# A nanobody and the tail of an excisionase-family protein

## The starting interface

The starting design is a 122-residue nanobody modeled against the C-terminal region of an excisionase-family DNA-binding protein from Flavobacteriaceae. All structures and binding outcomes here are computed predictions, not measurements.

Target: MSSKIQVQRICEYCKEEFTAKKTTTKYCSHKCNSRHYKEKVKQAKISKSNEETTHKITLEVEKLNVLEFLTPKQVSVLLSCSIKTVYRNIKKGNIKAINFGERTIRVKRSDIDDLFKM

Starting nanobody: QVQLQESGGGLVQAGGSLRLSCAVSGSTGRIRTMGWYRQAPGKQREFVASIKSFGSTDYRDSVKGRFTISRDNAKNTVYLQMNSLKPEDTAVYYCNALLADPDNPLSRYLYWGQGTQVTVSS

In silico complex, binder last:
């Protein structure tokens, strides 16, 4: 007469108790094993996609200030110069000014960002 | 005369850390961006990290999470903290700085340091 080893384990996928022949058996069936593997692969792909998206958003926030257009005052802060210097360079045509009407002057953010590119 | 002086290079075992420093002297201009580049023998100089005067940072993908760039505006000094160093990080590291005249914000003057050797052994 031979004895078969029987141990009670909990399936790592369906979470149901089952009888196994080994203390290391993780799944109650091949079906649960396959489903758990597919879910792990799916979750890894989702996690990687989310990480890539988060990284991209972080980089875009550094470039995408709250504003696509800047006031002359905001330009002076970014360039660490006086507002007088900003207006002088607008007058000279060195800084492109965009008139939104009603004496509202703006500078495109990308034109300022280009001054920081190496 | 604008001068960039790197320091902090040396020999370190894999997994170790080094902190590079680069001080800018002789400048009357405004520092826009400072950065670190590296060049291994037989390879092209490659970007490592940069920091803009308003604090924005950028990194080469292969060093992200291991290297941290920072600056001390009062000292006109940029730092590169290099952790978890690997043999592939072995290179001459160059500091650079982009400056502009305070009265001409569109001016661009790019300066390079002389480089500091970083050697990471197995």
């Amino acid at each position: 007469m031979s004895s078969k080893i029987q141990v009670q384990r909990i399936c790592e996928y369906c979470k149901e108790e089952f009888t196994a022949k080994k203390t290391t058996t993780k799944y109650c069936s091949h079906k649960c094993n396959s489903r758990h593997y597919k879910e792990k692969v799916k979750q890894a792909k989702i996690s990687k996609s989310n990480e890539e998206t988060t990284h991209k958003i972080t980089l875009e926030v550094e470039k995408l200030n709250v504003l696509e257009f800047l006031t002359p005052k905001q330009v002076s802060v970014l360039l660490s110069c006086s507002i007088k210097t900003v207006y002088r360079n607008i007058k000279k045509g060195n800084i492109k000014a965009i008139n939104f009407g009603e004496r509202t002057i703006r500078v495109k953010r990308s034109d300022i960002d280009d001054l920081f590119k190496m | 005369q604008v001068q960039l002086q790197e320091s902090g290079g040396g020999l370190v075992q894999a997994g170790g850390s080094l902190r590079l420093s680069c001080a800018v002297s002789g400048s009357t201009g405004r520092i826009r961006t400072m950065g670190w580049y590296r060049q291994a023998p037989g390879k092209q100089r490659e970007f490592v990290a940069s920091i803009k005067s308003f604090g924005s940072t950028d990194y080469r993908d292969s060093v992200k999470g291991r290297f941290t760039i920072s600056r001390d505006n009062a000292k006109n000094t940029v730092y590169l903290q290099m952790n978890s160093l690997k043999p592939e990080d072995t290179a001459v590291y160059y500091c650079n700085a982009l400056l502009a005249d305070p009265d001409n914000p569109l001016s661009r003057y790019l300066y390079w340091g002389q480089g500091t050797q970083v050697t990471v052994s197995s």

Numbering runs sequentially along each chain, without an antibody scheme. The nanobody's CDR1 and CDR2 loops gather around target Phe116, with binder Thr33 hydrogen-bonding to its backbone and touching Met118. CDR3 stretches from that tail toward target Leu79, Arg88 and Asn94. Each design is compared with the reference, meaning the best design so far.

## CDR3 and CDR1

Q: Is the L106F design predicted to bind better or worse than the starting one?

A: Better, so it becomes the reference. In CDR3, Leu106 touches target Asn94 and Leu115. Phe106 keeps both and also reaches Val75, Leu79, Asn89, Ile95 and Ile112. The larger ring probably fills a mostly hydrophobic pocket that leucine leaves partly empty.

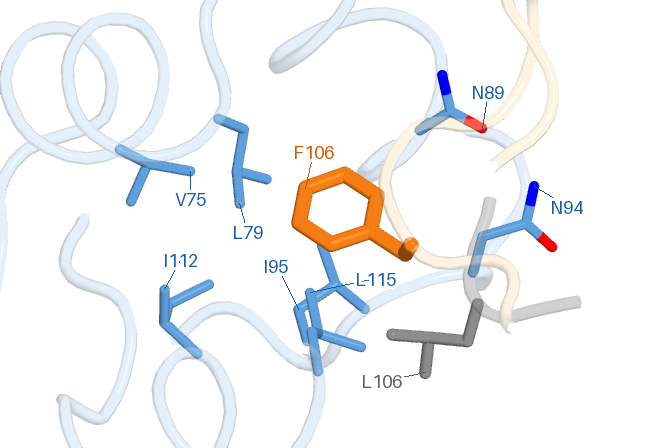
L106F, with the old side chain gray, the new one orange, and target residues including Leu79, Ile95 and Leu115 blue. Here and below, any dashes link polar atoms that lie close in one sampled model; some don't hold up in repeat predictions, and the text doesn't count them.

Q: Does R32L impair predicted binding?

A: Yes, and the reference stays. Arg32 in CDR1 lies against target Leu79 and Phe116, while leucine reaches only Phe116. Binder Pro105 also loses target Cys81 and Thr85. Even among hydrophobic neighbors, arginine's length seems useful.

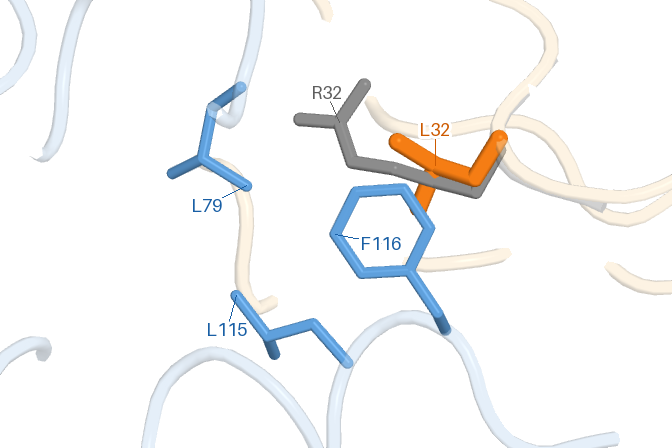
R32L beside target Leu79, Leu115 and Phe116.

Q: What does G35D do to predicted affinity?

A: It reduces it. Gly35, at the end of CDR1, only grazes target Met118. Aspartate makes fuller contact, but CDR3 loses contacts with target Asn89 and Asn94. A charged group may fit poorly beside the nonpolar methionine.

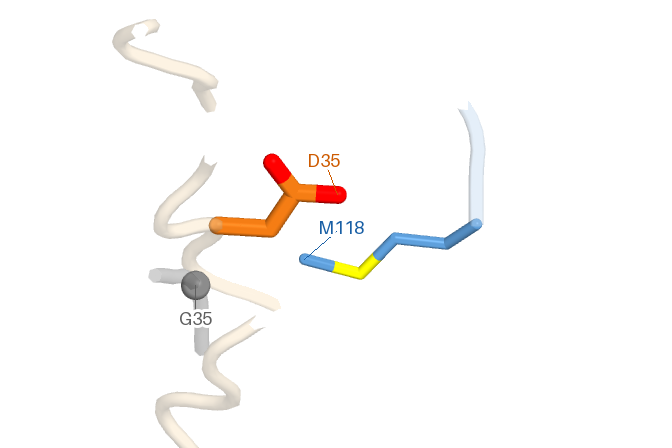
G35D beside target Met118.

Q: Is T33L likely to harm binding in the model?

A: Yes, severely, and no reliable docking emerges. Thr33 in CDR1 hydrogen-bonds to the backbone of target Phe116 and rests on Met118. Leucine is bulkier and has no hydroxyl, so crowding or lost hydrogen bonding could be responsible.

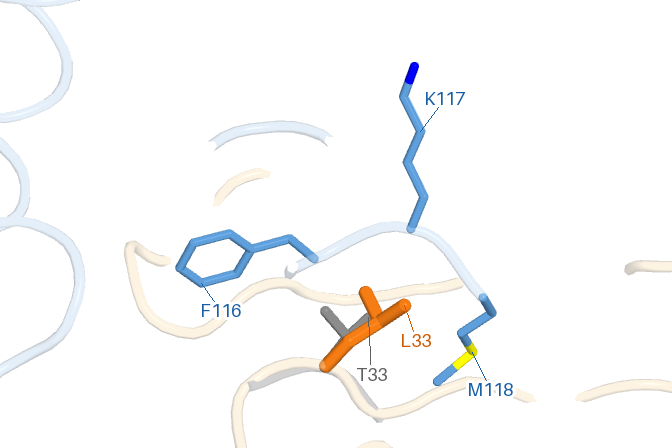
T33L laid onto the earlier pose, with target Phe116, Lys117 and Met118.

## Around Met118 and along CDR3

Q: Would G35M with R108L be expected to bind better or worse than the reference?

A: Far worse, with no trustworthy placement on the target. Methionine adds bulk near target Met118. In CDR3, Arg108 lies on target Leu115 and hydrogen-bonds to the backbone of Asp114 and Lys117, which a leucine side chain cannot do. Either swap could be the cause.

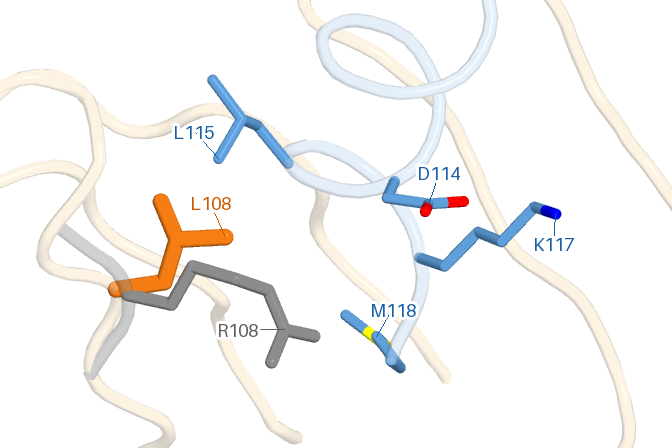
R108L laid onto the earlier pose, with target Asp114, Leu115, Lys117 and Met118.

Q: Do N96A and F106S together impair predicted binding?

A: Yes, greatly, and the model cannot settle on a complex. Both shrink CDR3 side chains: Asn96 touches target Met118, and Phe106 fills the pocket by Leu79 and Ile95. Putting a small polar serine in that pocket looks costly, though the pair hides each swap's share.

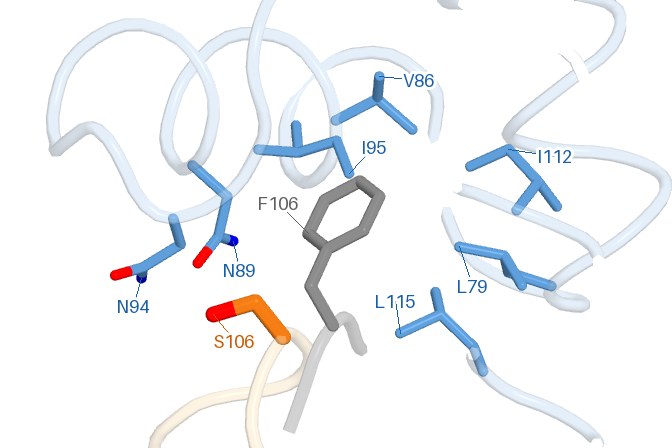
F106S laid onto the earlier pose, with target residues including Leu79, Ile95 and Ile112.

Q: What do G35R and P105A do to predicted affinity?

A: They cut it sharply, leaving the docking uncertain. Arginine brings bulk and charge near target Met118. Alanine removes the CDR3 proline ring that sits on target Leu79, Cys81 and Thr85 and likely stiffens the loop. Their effects cannot be separated, and the reference still carries L106F alone.

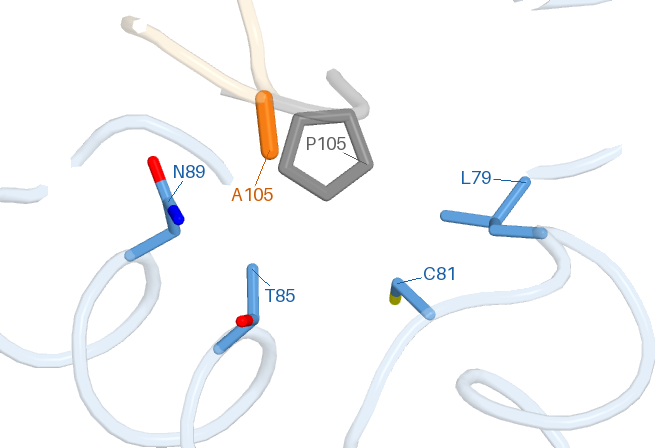
P105A laid onto the earlier pose, with target Leu79, Cys81, Thr85 and Asn89.

## CDR2 and Arg32

Q: Are S53W and D103E likely to harm binding in the model?

A: No, they look beneficial, and both join the reference. Ser53 in CDR2 merely brushes target Phe116, whereas Trp53 spreads over Ile57, Leu78 and Ser80 and hydrogen-bonds to the Leu78 backbone. In CDR3, Glu103 keeps the bond from its own backbone to target Asn89 and restores a salt bridge to Arg88 seen in the starting design.

Binder Arg32 also shifts from target Leu79 to Leu115, hydrogen-bonding to its backbone. Broader packing and a longer acidic side chain are both plausible gains, but neither is tested alone.

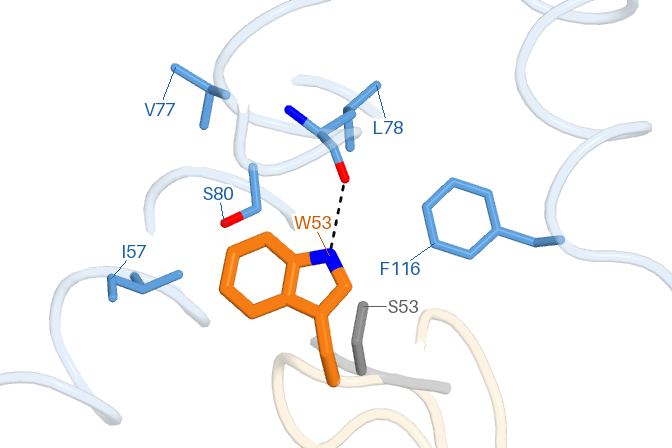
S53W with target Ile57, Val77, Leu78, Ser80 and Phe116.

Q: Is R32F with K52L predicted to bind better or worse than the reference?

A: Much worse, and no convincing complex forms. Arg32 and CDR2's Lys52 both lean on target Phe116. The swaps replace long, flexible, charged side chains with nonpolar ones and forfeit arginine's hydrogen bonding. Either change may matter.

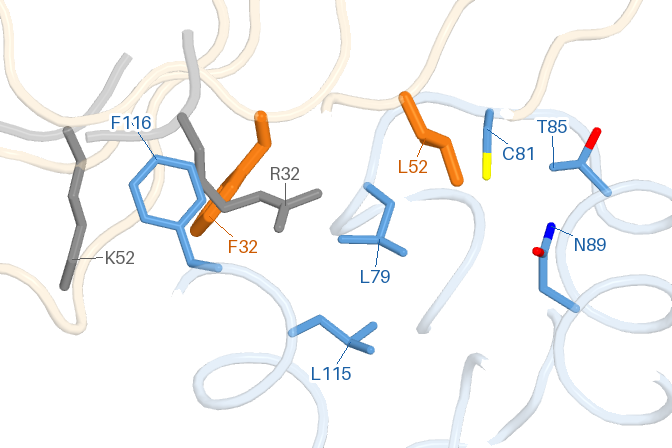
R32F and K52L with target residues including Leu79, Leu115 and Phe116.

Q: Does R32L impair predicted binding now that Trp53 and Glu103 are present?

A: Yes, heavily. Leucine keeps target Phe116 but loses both the packing and the backbone hydrogen bond at Leu115. Binder Trp53 also gives up its bond to target Leu78. The penalty is larger than before, perhaps because Arg32 now has more to lose.

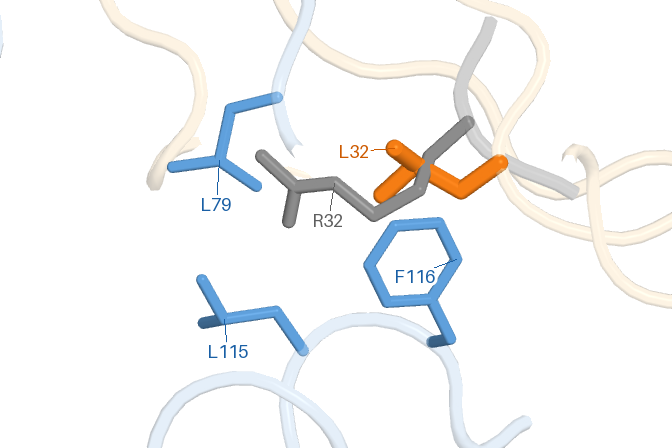
R32L with target Leu79, Leu115 and Phe116.

Q: What does R32Q do to predicted affinity?

A: It lowers it. Glutamine can donate hydrogen bonds, yet it too touches only target Phe116 and misses Leu115. Polarity alone apparently cannot replace arginine's reach and charged tip.

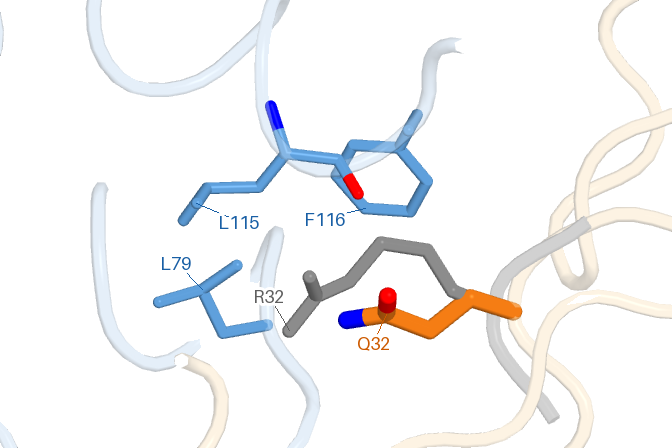
R32Q near target Leu79, Leu115 and Phe116.

## The loops and their edges

Q: Are S50A and P105M likely to harm binding in the model?

A: Yes, and neither is kept. Ala50 in CDR2 loses serine's faint contact with target Met118. Met105 retains target Leu79 and Thr85 and trades Cys81 for Asn89, while its CDR3 neighbors lose contacts with Asn89 and Asn94. The loop may miss proline's rigidity, although S50A could contribute.

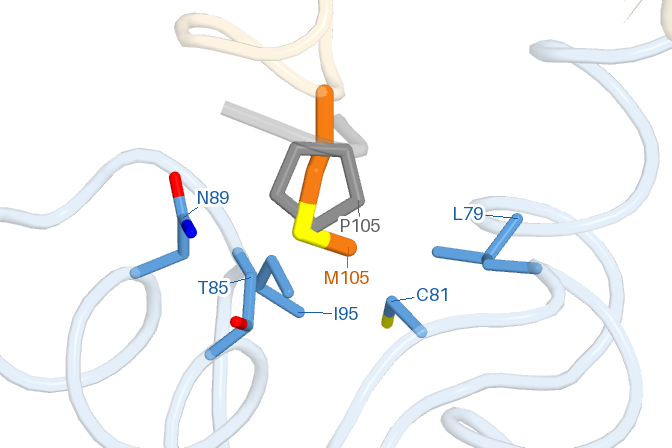
P105M with target Leu79, Cys81, Thr85, Asn89 and Ile95.

Q: Would I31P be expected to bind better or worse than the reference?

A: Better, and it is carried forward. Neither residue at this CDR1 position touches the target consistently. Binder Trp53 gains contact with target Phe116, while binder Arg30 loses packing against Ser80. The contacts do not really explain the gain, though proline might steady the loop.

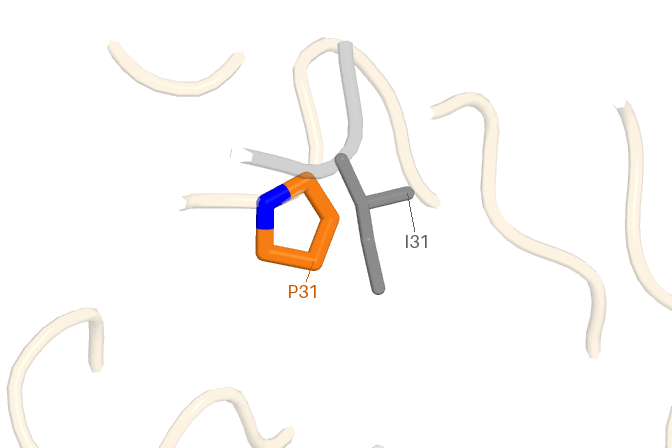
I31P, with no target residue close enough to draw.

Q: Do R32S and E103D together impair predicted binding?

A: Yes, drastically, with no dependable docking. Serine is probably too short to span target Leu115 and Phe116, and aspartate shortens the side chain that pairs with Arg88. Earlier designs dock with Asp103, which casts suspicion on R32S without isolating it.

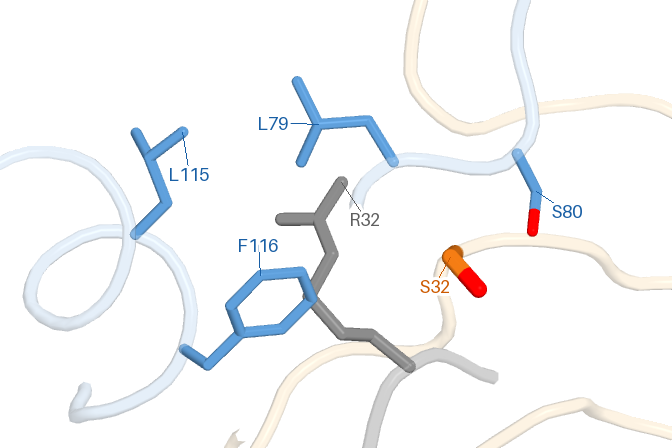
R32S with target Leu79, Ser80, Leu115 and Phe116.

Q: What does R108N do to predicted affinity?

A: It reduces it greatly. Arg108 hydrogen-bonds to the backbone of target Asp114 and Lys117, while asparagine bonds to that of Leu115 instead. Binder Arg32 loses its own hold on Leu115. The shorter, neutral side chain seems unable to secure the target's tail in the same way.

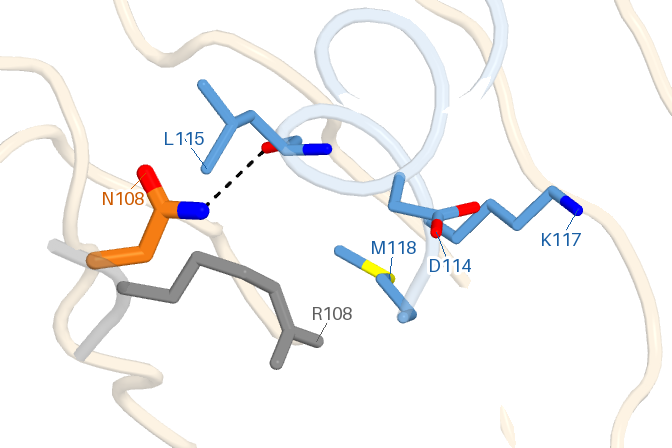
R108N with target Asp114, Leu115, Lys117 and Met118.

Q: Is N104L likely to harm binding in the model?

A: Yes, badly, and the nanobody finds no clear position. Asn104 in CDR3 rests against target Asn94 and hydrogen-bonds to it. Leucine is similar in size but nonpolar, suggesting that the amide matters, either for that bond or for the loop's shape.

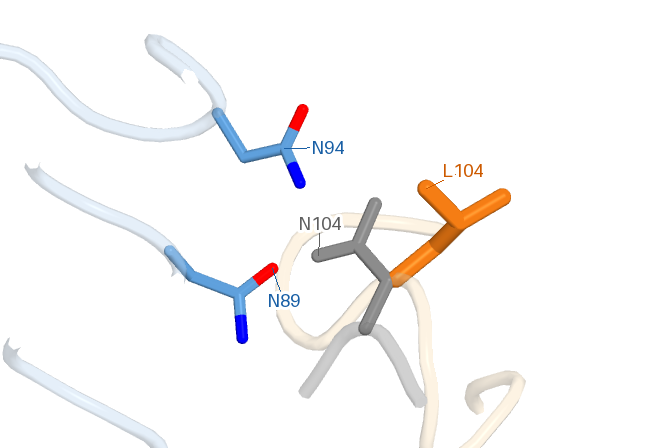
N104L laid onto the earlier pose, with target Asn89 and Asn94.

## What the target wants

The best design carries I31P, S53W, D103E and L106F. It is predicted to bind far better than the start, with moderate confidence in the modeled interface.

Final nanobody: QVQLQESGGGLVQAGGSLRLSCAVSGSTGRPRTMGWYRQAPGKQREFVASIKWFGSTDYRDSVKGRFTISRDNAKNTVYLQMNSLKPEDTAVYYCNALLADPENPFSRYLYWGQGTQVTVSS

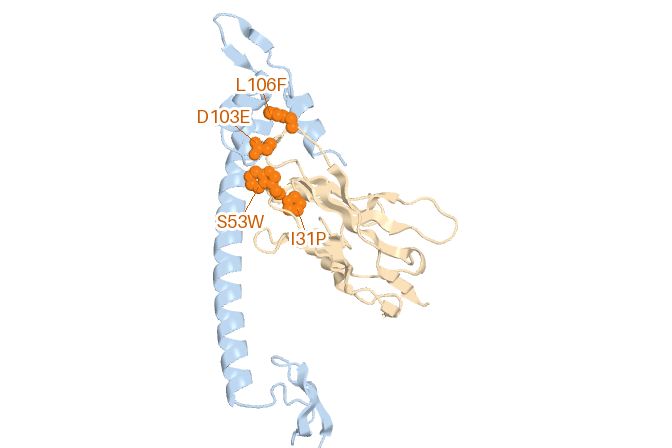
The final complex, with the target pale blue, the binder pale orange and the changed side chains as orange spheres.

The predictions favor an aromatic ring at binder position 106, in the pocket lined by target Val75, Leu79, Ile95, Ile112 and Leu115. They also favor Trp53 over target Ile57 and Leu78 together with Glu103 opposite Arg88, though only as a pair. Proline is preferred to isoleucine at binder position 31, away from direct contact.

The target's tail appears to want hydrogen bonds to its backbone, supplied by the binder's long Arg32 and Arg108 and compact Thr33. Binder Asn104 offers a polar partner for target Asn94. Keeping binder Gly35 and Pro105 looks prudent, though the evidence for proline comes only from paired swaps.

The predictions argue against shortening either arginine, adding bulk or charge at binder position 35, or replacing these hydrogen-bonding side chains with hydrophobic ones.